# Designing a minibinder for restriction endonuclease subunit S

The target is restriction endonuclease subunit S from Bacteroidales, or possibly one domain of it. Its binding site is largely helical, mixing aromatic and aliphatic side chains with polar and charged ones.

Target sequence: MKLKDIIEKTISGDWGNEQYLDETPCAICCVRGADIVPIENSNFDGIPKRYVSEKSLKSRALEVGDIVIEKSGGSPTQSTGRVSYISEALIKCKSHVLCSNFCCAIRIKKVWNPKFVYYFWKYTYSVGVFFNFEGKTSGLKNLQLDNALNSIEIPDFPKTMQDSIVETLSKIETKIALNREINRNLPLSA

Starting binder, 66 residues: MTEKEAEFFKYSYLDVMNTIFKTGENISIKKINDLFEKTLEEVFDKDEYDSVKEAAEIFLEELRNS

Co-folded model of the target and the binder:
């Protein structure tokens, strides 16, 4: 089954304004590519506070289970396509969350476990698949997202198996996260 | 938790992800235990073995009870 087939919708980003303005009165937290690693470590403090229009908030607000995708950026040794999961903890902490213009988000169809899709994407990224979907213009790497979504196949496991996989991986991830300060020399996302 | 215990769970995370996404195998407590035993025997020195093994056993017991 293609990744495209399991997506309910794609949500564009809005960086907004640094300060309150009458035309952008809505305070939000804006997830960037730089926030992907901190969010994985349950550190939400560095996510910038921005201001957007009421229309933008209504159309672009992220929900628990949404997956933010870094579309632009990266480095010579790091491909585009890194992902962050919008958790219940993040939404309780920050209330209104959008992603930046260099990101987008996907909302997963309800018959899928969105955290399972997140772990599949992390695995797929870790093995180098997203290097096959990079474009480059003037020194900026860009993810060919539509090509990736139409090409990459996700295993069509039963929902109960998806849930069991998420339970196992999240428990291991918790053990790793508790020791990150001690283990700065060990990469978490190999 | 020690640096060696965290290293063990890092390897275990990768092993579990590979089992699921590369080979397509169903993941069970028995399979996780088999992966843990392999990592303990192949990656860790005998001096480190007992403390890392205890952490692995505690984690498996938590899985069984959930």
């Amino acid at each position: 089954m293609k990744l495209k087939d399991i997506i309910e919708k794609t949500i564009s980003g809005d960086w907004g304004n640094e300060q309150y303005l009458d035309e952008t009165p809505c305070a939000i937290c804006c997830v960037r590519g730089a926030d992907i690693v901190p969010i994985e470590n349950s550190n939400f403090d560095g996510i910038p506070k921005r201001y957007v229009s009421e229309k933008s908030l209504k159309s672009r607000a992220l929900e628990v289970g949404d997956i933010v995708i870094e579309k632009s950026g990266g480095s010579p040794t790091q491909s585009t396509g890194r992902v962050s999961y919008i958790s219940e903890a993040l939404i309780k902490c920050k209330s209104h969350v959008l992603c930046s213009n260099f990101c987008c988000a996907i909302r997963i169809k309800k018959v899928w476990n969105p955290k399972f899709v997140y772990y599949f994407w992390k695995y797929t990224y870790s093995v180098g698949v997203f290097f096959n979907f990079e474009g480059k213009t003037s020194g900026l790497k860009n993810l060919q997202l539509d090509n990736a979504l139409n090409s990459i196949e996700i295993p069509d496991f039963p929902k109960t198996m998806q849930d069991s996989i998420v339970e196992t991986l999240s428990k291991i991830e918790t053990k790793i996260a508790l020791n990150r300060e001690i283990n700065r020399n060990l990469p978490l996302s190999a | 938790m020690t640096e060696k215990e965290a290293e063990f769970f890092k390897y275990s995370y990768l092993d579990v992800m590979n089992t699921i996404f590369k080979t397509g195998e169903n993941i069970s407590i028995k399979k996780i235990n088999d992966l843990f035993e392999k990592t303990l025997e192949e990656v860790f020195d005998k001096d480190e073995y007992d403390s890392v093994k205890e952490a692995a056993e505690i984690f498996l017991e938590e899985l069984r009870n959930s």

Every structure and binding effect described here comes from computation, not measurement. Each mutant is made from, and compared with, the best design so far, called the baseline. Substitutions are always in the binder.

## 1. Tyr13Leu+Phe21Tyr

Problem: In the binder's first helix, Tyr13 lies against target Tyr119, Leu169, Ile172, Glu173 and Ile176 and hydrogen-bonds to Lys122. Binder Phe21 meets target Phe116, Tyr119, Phe120 and Tyr123. Is Tyr13Leu+Phe21Tyr predicted to be deleterious to binding?

Solution: Yes, severely, and the baseline stays. No reliable bound arrangement emerges. Losing a ring at 13 or bringing a hydroxyl into the aromatic cluster could be responsible, but the effects cannot be separated.

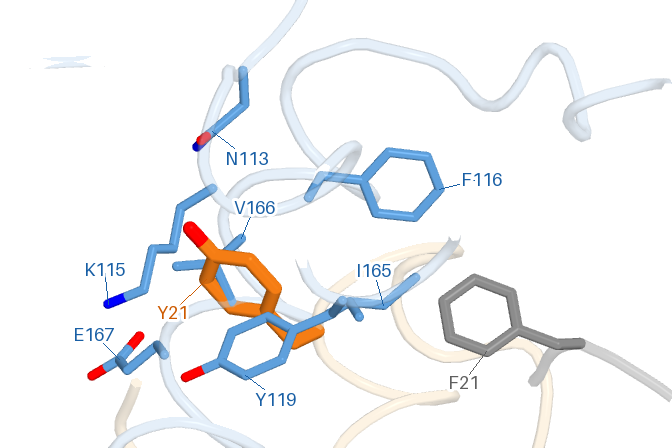
Phe21Tyr, overlaid on the earlier pose near target Phe116, Tyr119 and Ile165, with the old side chain gray, the new one orange and target residues blue. In every panel, a dashed line is a polar contact in that particular model; some don't hold up in repeat predictions, and the text doesn't count them.

## 2. Glu3Phe+Phe59Tyr

Problem: Binder Glu3 grazes target Asn183, while Phe59, in the binder's third helix, rests on target Lys171, Ile172 and Lys175. Could you tell me whether Glu3Phe+Phe59Tyr improves predicted affinity?

Solution: No, predicted affinity drops, and neither is kept. Phe3 finds no lasting partner. Tyr59 hydrogen-bonds to the target backbone at Lys171 and Ile172, but binder Tyr13 loses its bond to target Lys122. Accommodating the hydroxyl may shift the binder, though either substitution could be at fault.

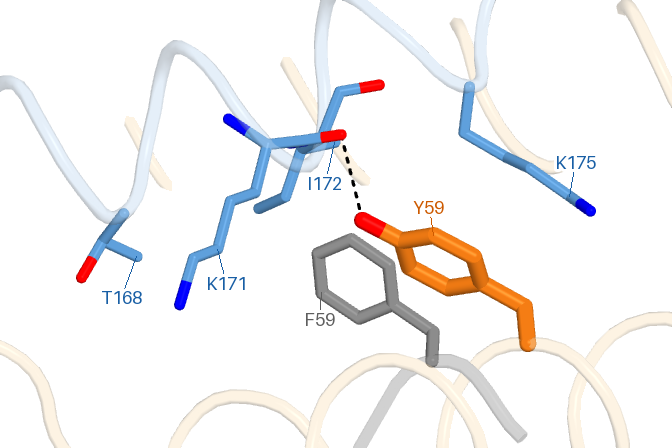
Phe59Tyr beside target Thr168, Lys171, Ile172 and Lys175.

## 3. Glu7Met

Problem: Glu7, in the binder's first helix, has no persistent target contact. Would Glu7Met make the binder better?

Solution: Probably not; predicted binding looks about the same, so Glu7 stays. Methionine also finds no steady partner, which likely explains why its hydrophobic surface adds nothing.

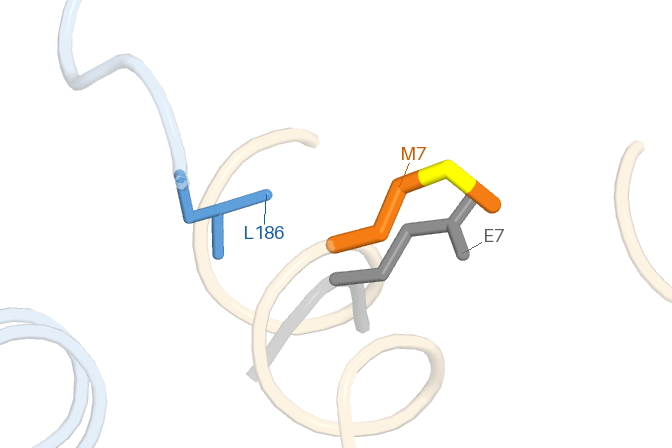
Glu7Met with target Leu186.

## 4. Lys22Glu

Problem: Lys22, late in the binder's first helix, only brushes target Tyr123. Does Lys22Glu make the modelled association less stable?

Solution: No, it becomes more stable in the model, and Lys22Glu joins the baseline. Glu22 settles against target Tyr123, while binder Asn18 loses its hydrogen bond to that residue. The closer packing, or perhaps the reversed charge, seems to outweigh the lost bond.

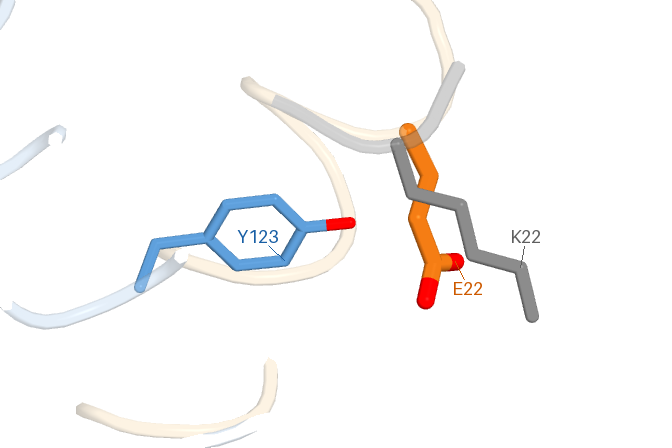
Lys22Glu beside target Tyr123.

## 5. Phe9Glu

Problem: Phe9, in the binder's first helix, sits against target Ile172 and Lys175. Is Phe9Glu expected to harm binding?

Solution: Yes, greatly, so Phe9 remains. Glu9 contacts target Ile176 and hydrogen-bonds to Asn179, and contacts rearrange elsewhere, with binder Tyr13 leaving target Tyr119 and Lys122. A carboxylate probably cannot replace a ring that covers isoleucine and the hydrocarbon stem of lysine.

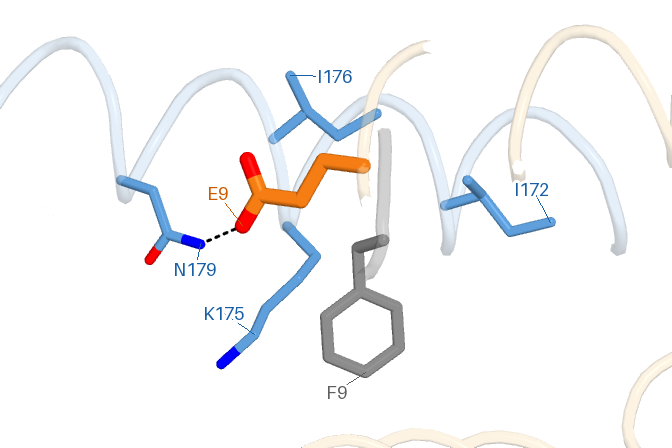
Phe9Glu among target Ile172, Lys175, Ile176 and Asn179.

## 6. Phe59Ile

Problem: Binder Phe59 spans target Lys171, Ile172 and Lys175. Can you say whether Phe59Ile improves computed affinity?

Solution: No, computed affinity falls, and the baseline stands. Of those partners, Ile59 retains only Lys175, and binder Ser66 loses its hydrogen bond to target Lys171. Isoleucine is hydrophobic but apparently lacks the ring's reach.

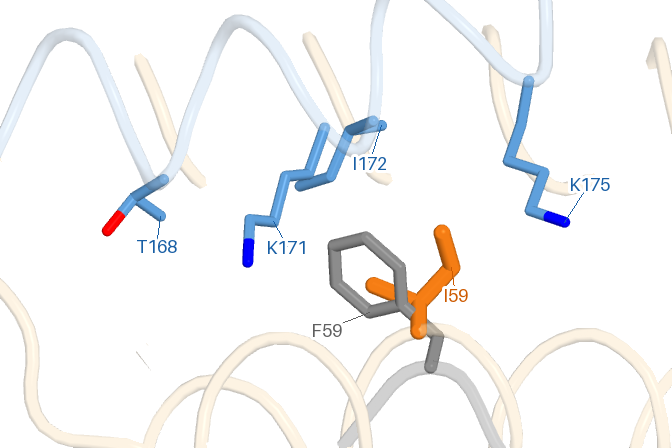
Phe59Ile facing target Thr168, Lys171, Ile172 and Lys175.

## 7. Glu22Phe

Problem: Binder Glu22 leans on target Tyr123. Would Glu22Phe make a better binder?

Solution: Probably not; the prediction looks worse, and Glu22 stays. Phe22 hardly reaches the tyrosine. Binder Asn18 regains its hydrogen bond there, but binder Phe9, Tyr13 and Met17 each lose some packing. An aromatic neighbour evidently does not guarantee ring stacking.

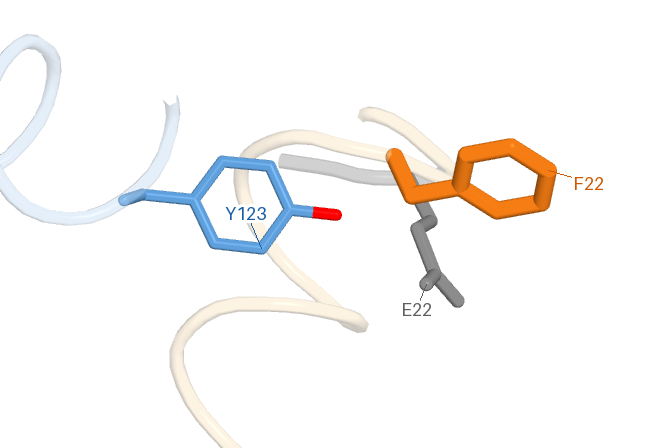
Glu22Phe next to target Tyr123.

## 8. Glu22Met+Gly24Phe

Problem: Binder Glu22 contacts target Tyr123, and Gly24, in the binder's following loop, skims target Phe157 and Met161. Does Glu22Met+Gly24Phe destabilize the predicted association?

Solution: Yes, the modelled complex is less stable, and both are dropped. Phe24 reaches target Ile154 and Pro155, but Met22 makes little contact with Tyr123, and binder Tyr13 parts from target Tyr119 and Lys122. The new loop packing may come at the helix's expense, though neither substitution is tested alone.

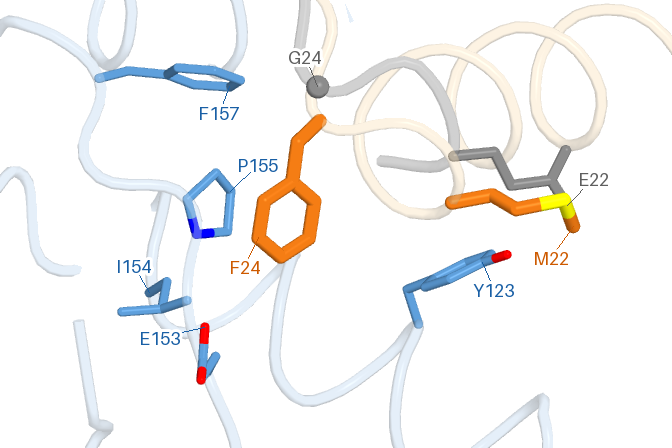
Glu22Met+Gly24Phe with target Tyr123, Ile154, Pro155 and Phe157.

## 9. Asn26Lys

Problem: In the baseline, binder loop residue Asn26 touches target Met161 and hydrogen-bonds to Ser164. Is Asn26Lys deleterious to predicted binding?

Solution: Yes, and Asn26 is retained. Lys26 lacks the hydrogen bond and only grazes target Met161, suggesting that a short amide fits here better than a long, charged chain.

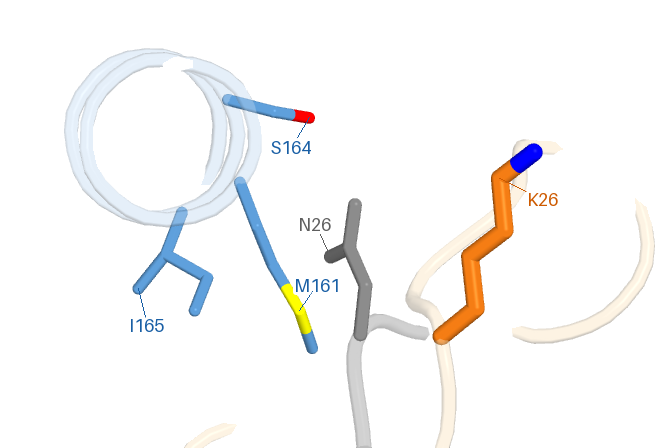
Asn26Lys near target Met161, Ser164 and Ile165.

## 10. Phe59Asp

Problem: Binder Phe59 lies across target Ile172 and the flanking Lys171 and Lys175. Would you tell me whether Phe59Asp raises predicted affinity?

Solution: No, predicted affinity drops sharply, and the baseline is unchanged. The binder cannot be placed with confidence, so its contacts are unknown. The target lysines presumably serve here as a surface to pack against more than as charges to pair with.

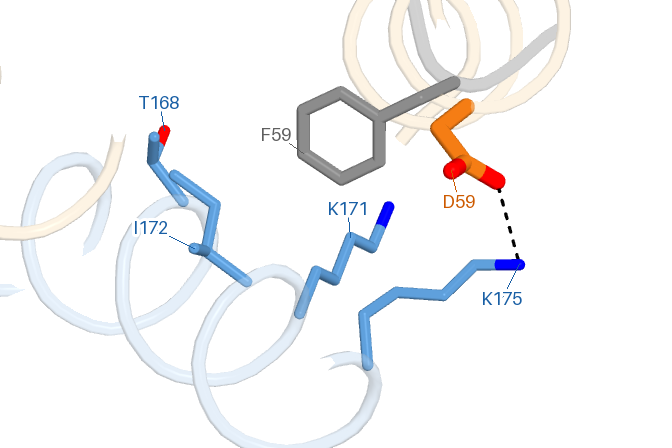
Phe59Asp with target Thr168, Lys171, Ile172 and Lys175.

## 11. Phe9Asp

Problem: Binder Phe9 covers target Ile172 and Lys175. Would Phe9Asp improve the binder?

Solution: Probably not; predicted binding looks far worse, and the mutant is discarded. Asp9 touches target Ile176 instead. Binder Asn26 gains hydrogen bonds, but binder Ala6 and Val16 lose packing. As with glutamate, polar gains elsewhere seem unable to repay the loss of the ring.

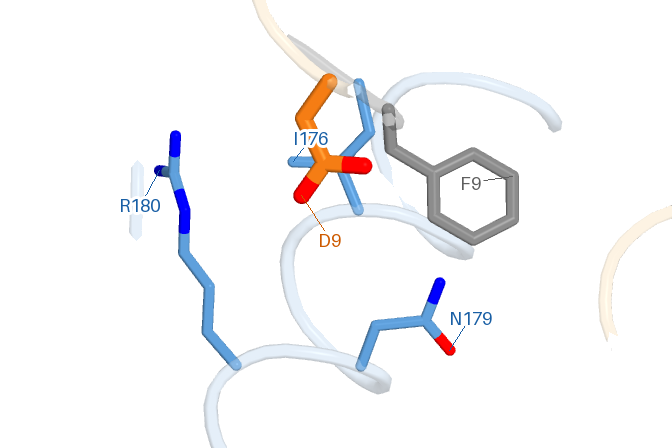
Phe9Asp near target Ile176, Asn179 and Arg180, with the old binder overlaid on the new pose.

## 12. Thr2Ser

Problem: Thr2, at the start of the binder's first helix, lightly touches target Asn179. Does Thr2Ser make the computed association less stable?

Solution: No, computed stability rises, and Thr2Ser is carried forward. Ser2 keeps a hydroxyl, sheds a methyl group and merely brushes target Asn183. These contacts do not explain the gain.

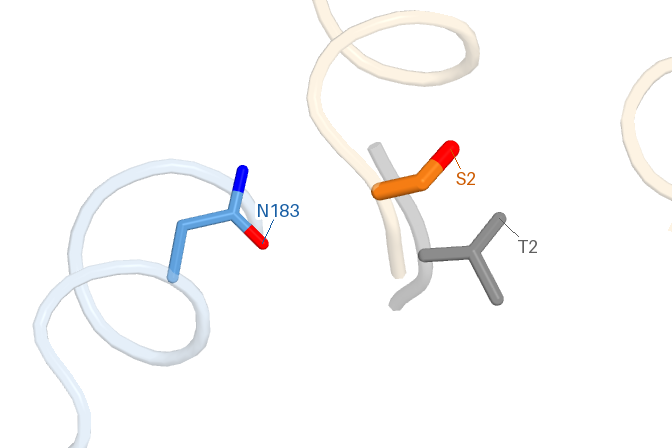
Thr2Ser beside target Asn183.

## 13. Lys10Phe+Glu22Lys

Problem: In the first helix, binder Lys10 rests on target Ile176, near the similarly charged Arg180, while binder Glu22 meets target Tyr123. Is Lys10Phe+Glu22Lys predicted to hurt binding?

Solution: Yes, and neither is adopted. Phe10 keeps the Ile176 contact without the positive charge, but Lys22 scarcely meets Tyr123, and binder Asn26 loses its bond to target Ser164. Undoing Lys22Glu plausibly contributes, while the effect of Phe10 alone is unknown.

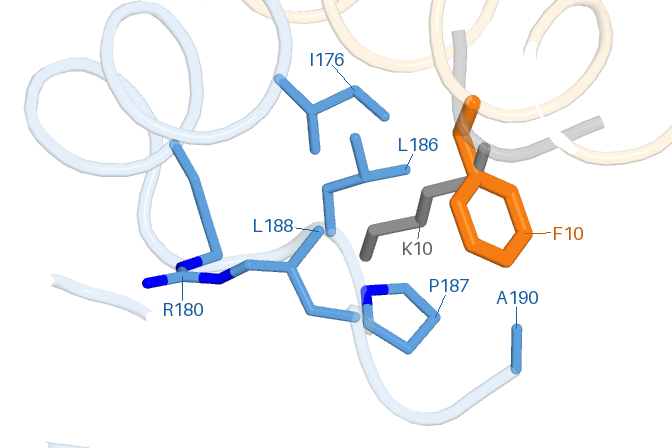
Lys10Phe with target Ile176, Arg180 and Leu186.

## 14. Asn26Val

Problem: Binder Asn26 lies against target Met161 and hydrogen-bonds to Ser164. Could you say whether Asn26Val improves modelled affinity?

Solution: No, modelled affinity falls steeply, so Asn26 stays. Val26 still contacts target Met161, but its side chain cannot bond to Ser164. Lysine also lost that bond, which suggests it matters. Valine's branching may additionally strain the loop.

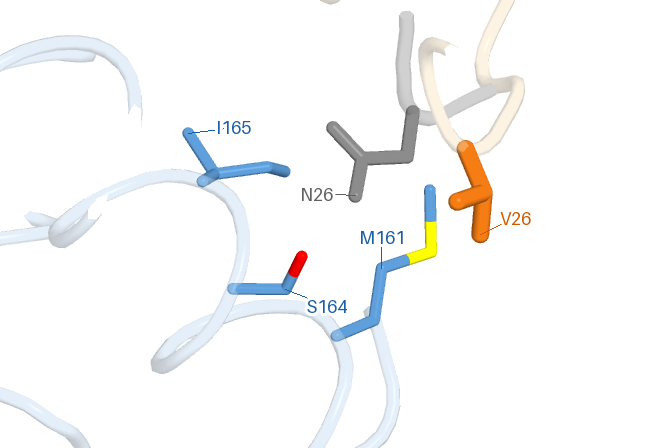
Asn26Val facing target Met161, Ser164 and Ile165.

## 15. Glu5Ile+Met17Leu

Problem: In the first helix, binder Glu5 just reaches target Asn179, and binder Met17 nestles among target Tyr119, Lys122, Tyr123 and Leu169. Would Glu5Ile+Met17Leu make the binder better?

Solution: Probably, yes; predicted binding improves, and both are kept. Ile5 packs against target Asn179, and Leu17 holds Tyr119, Tyr123 and Leu169, although binder Tyr13 loses its bond to target Lys122. Added packing at 5 or a less flexible chain at 17 could help, but neither can be credited alone.

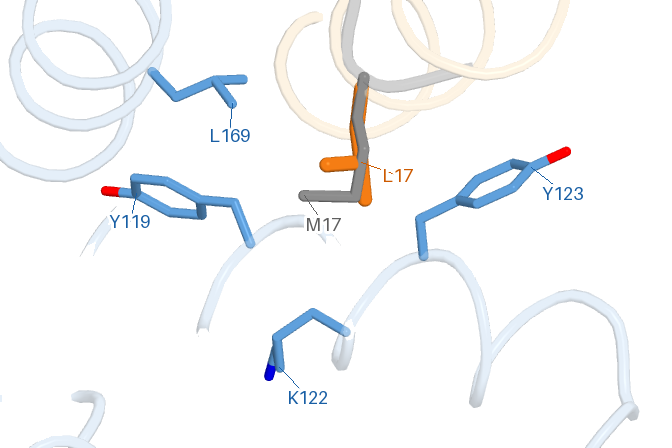
Met17Leu among target Tyr119, Lys122, Tyr123 and Leu169.

## What this target wants

The best design carries Thr2Ser+Glu5Ile+Met17Leu+Lys22Glu. It is predicted to bind far better than the start, with a confidently modelled interface.

Final sequence: MSEKIAEFFKYSYLDVLNTIFETGENISIKKINDLFEKTLEEVFDKDEYDSVKEAAEIFLEELRNS

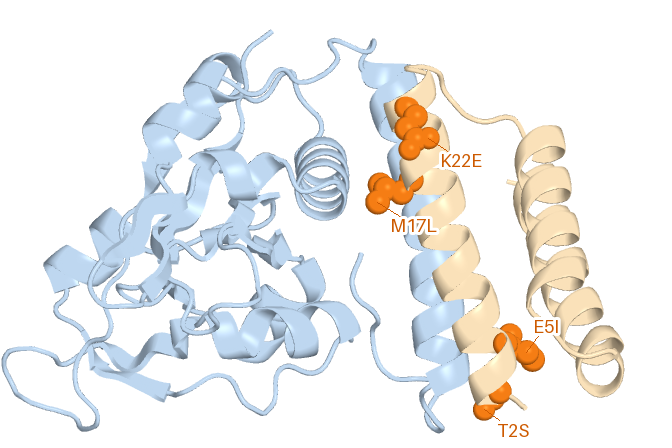
The final complex, with the target pale blue, the binder pale orange and side chains that differ from the start as orange spheres.

The predictions favor a hydrophobic face on the binder's first helix. Phe9, Tyr13, Val16, Leu17, Ile20 and Phe21 cover the target's aromatic cluster around Tyr119 and its aliphatic strip from Ile165 to Ile176, with binder Phe59 alongside. Phenylalanine outperforms every alternative tried at 9 and 59, whereas Tyr13 and Phe21 are tested only together.

Around this core, the predictions favor binder Asn26 bonding to target Ser164, binder Glu22 against target Tyr123, serine at 2, and Ile5 with Leu17 as a pair. They disfavor acids at 9 or 59 despite the nearby target lysines, valine or lysine at 26, and phenylalanine or lysine at 22. New contacts are best avoided when they come at the cost of core packing.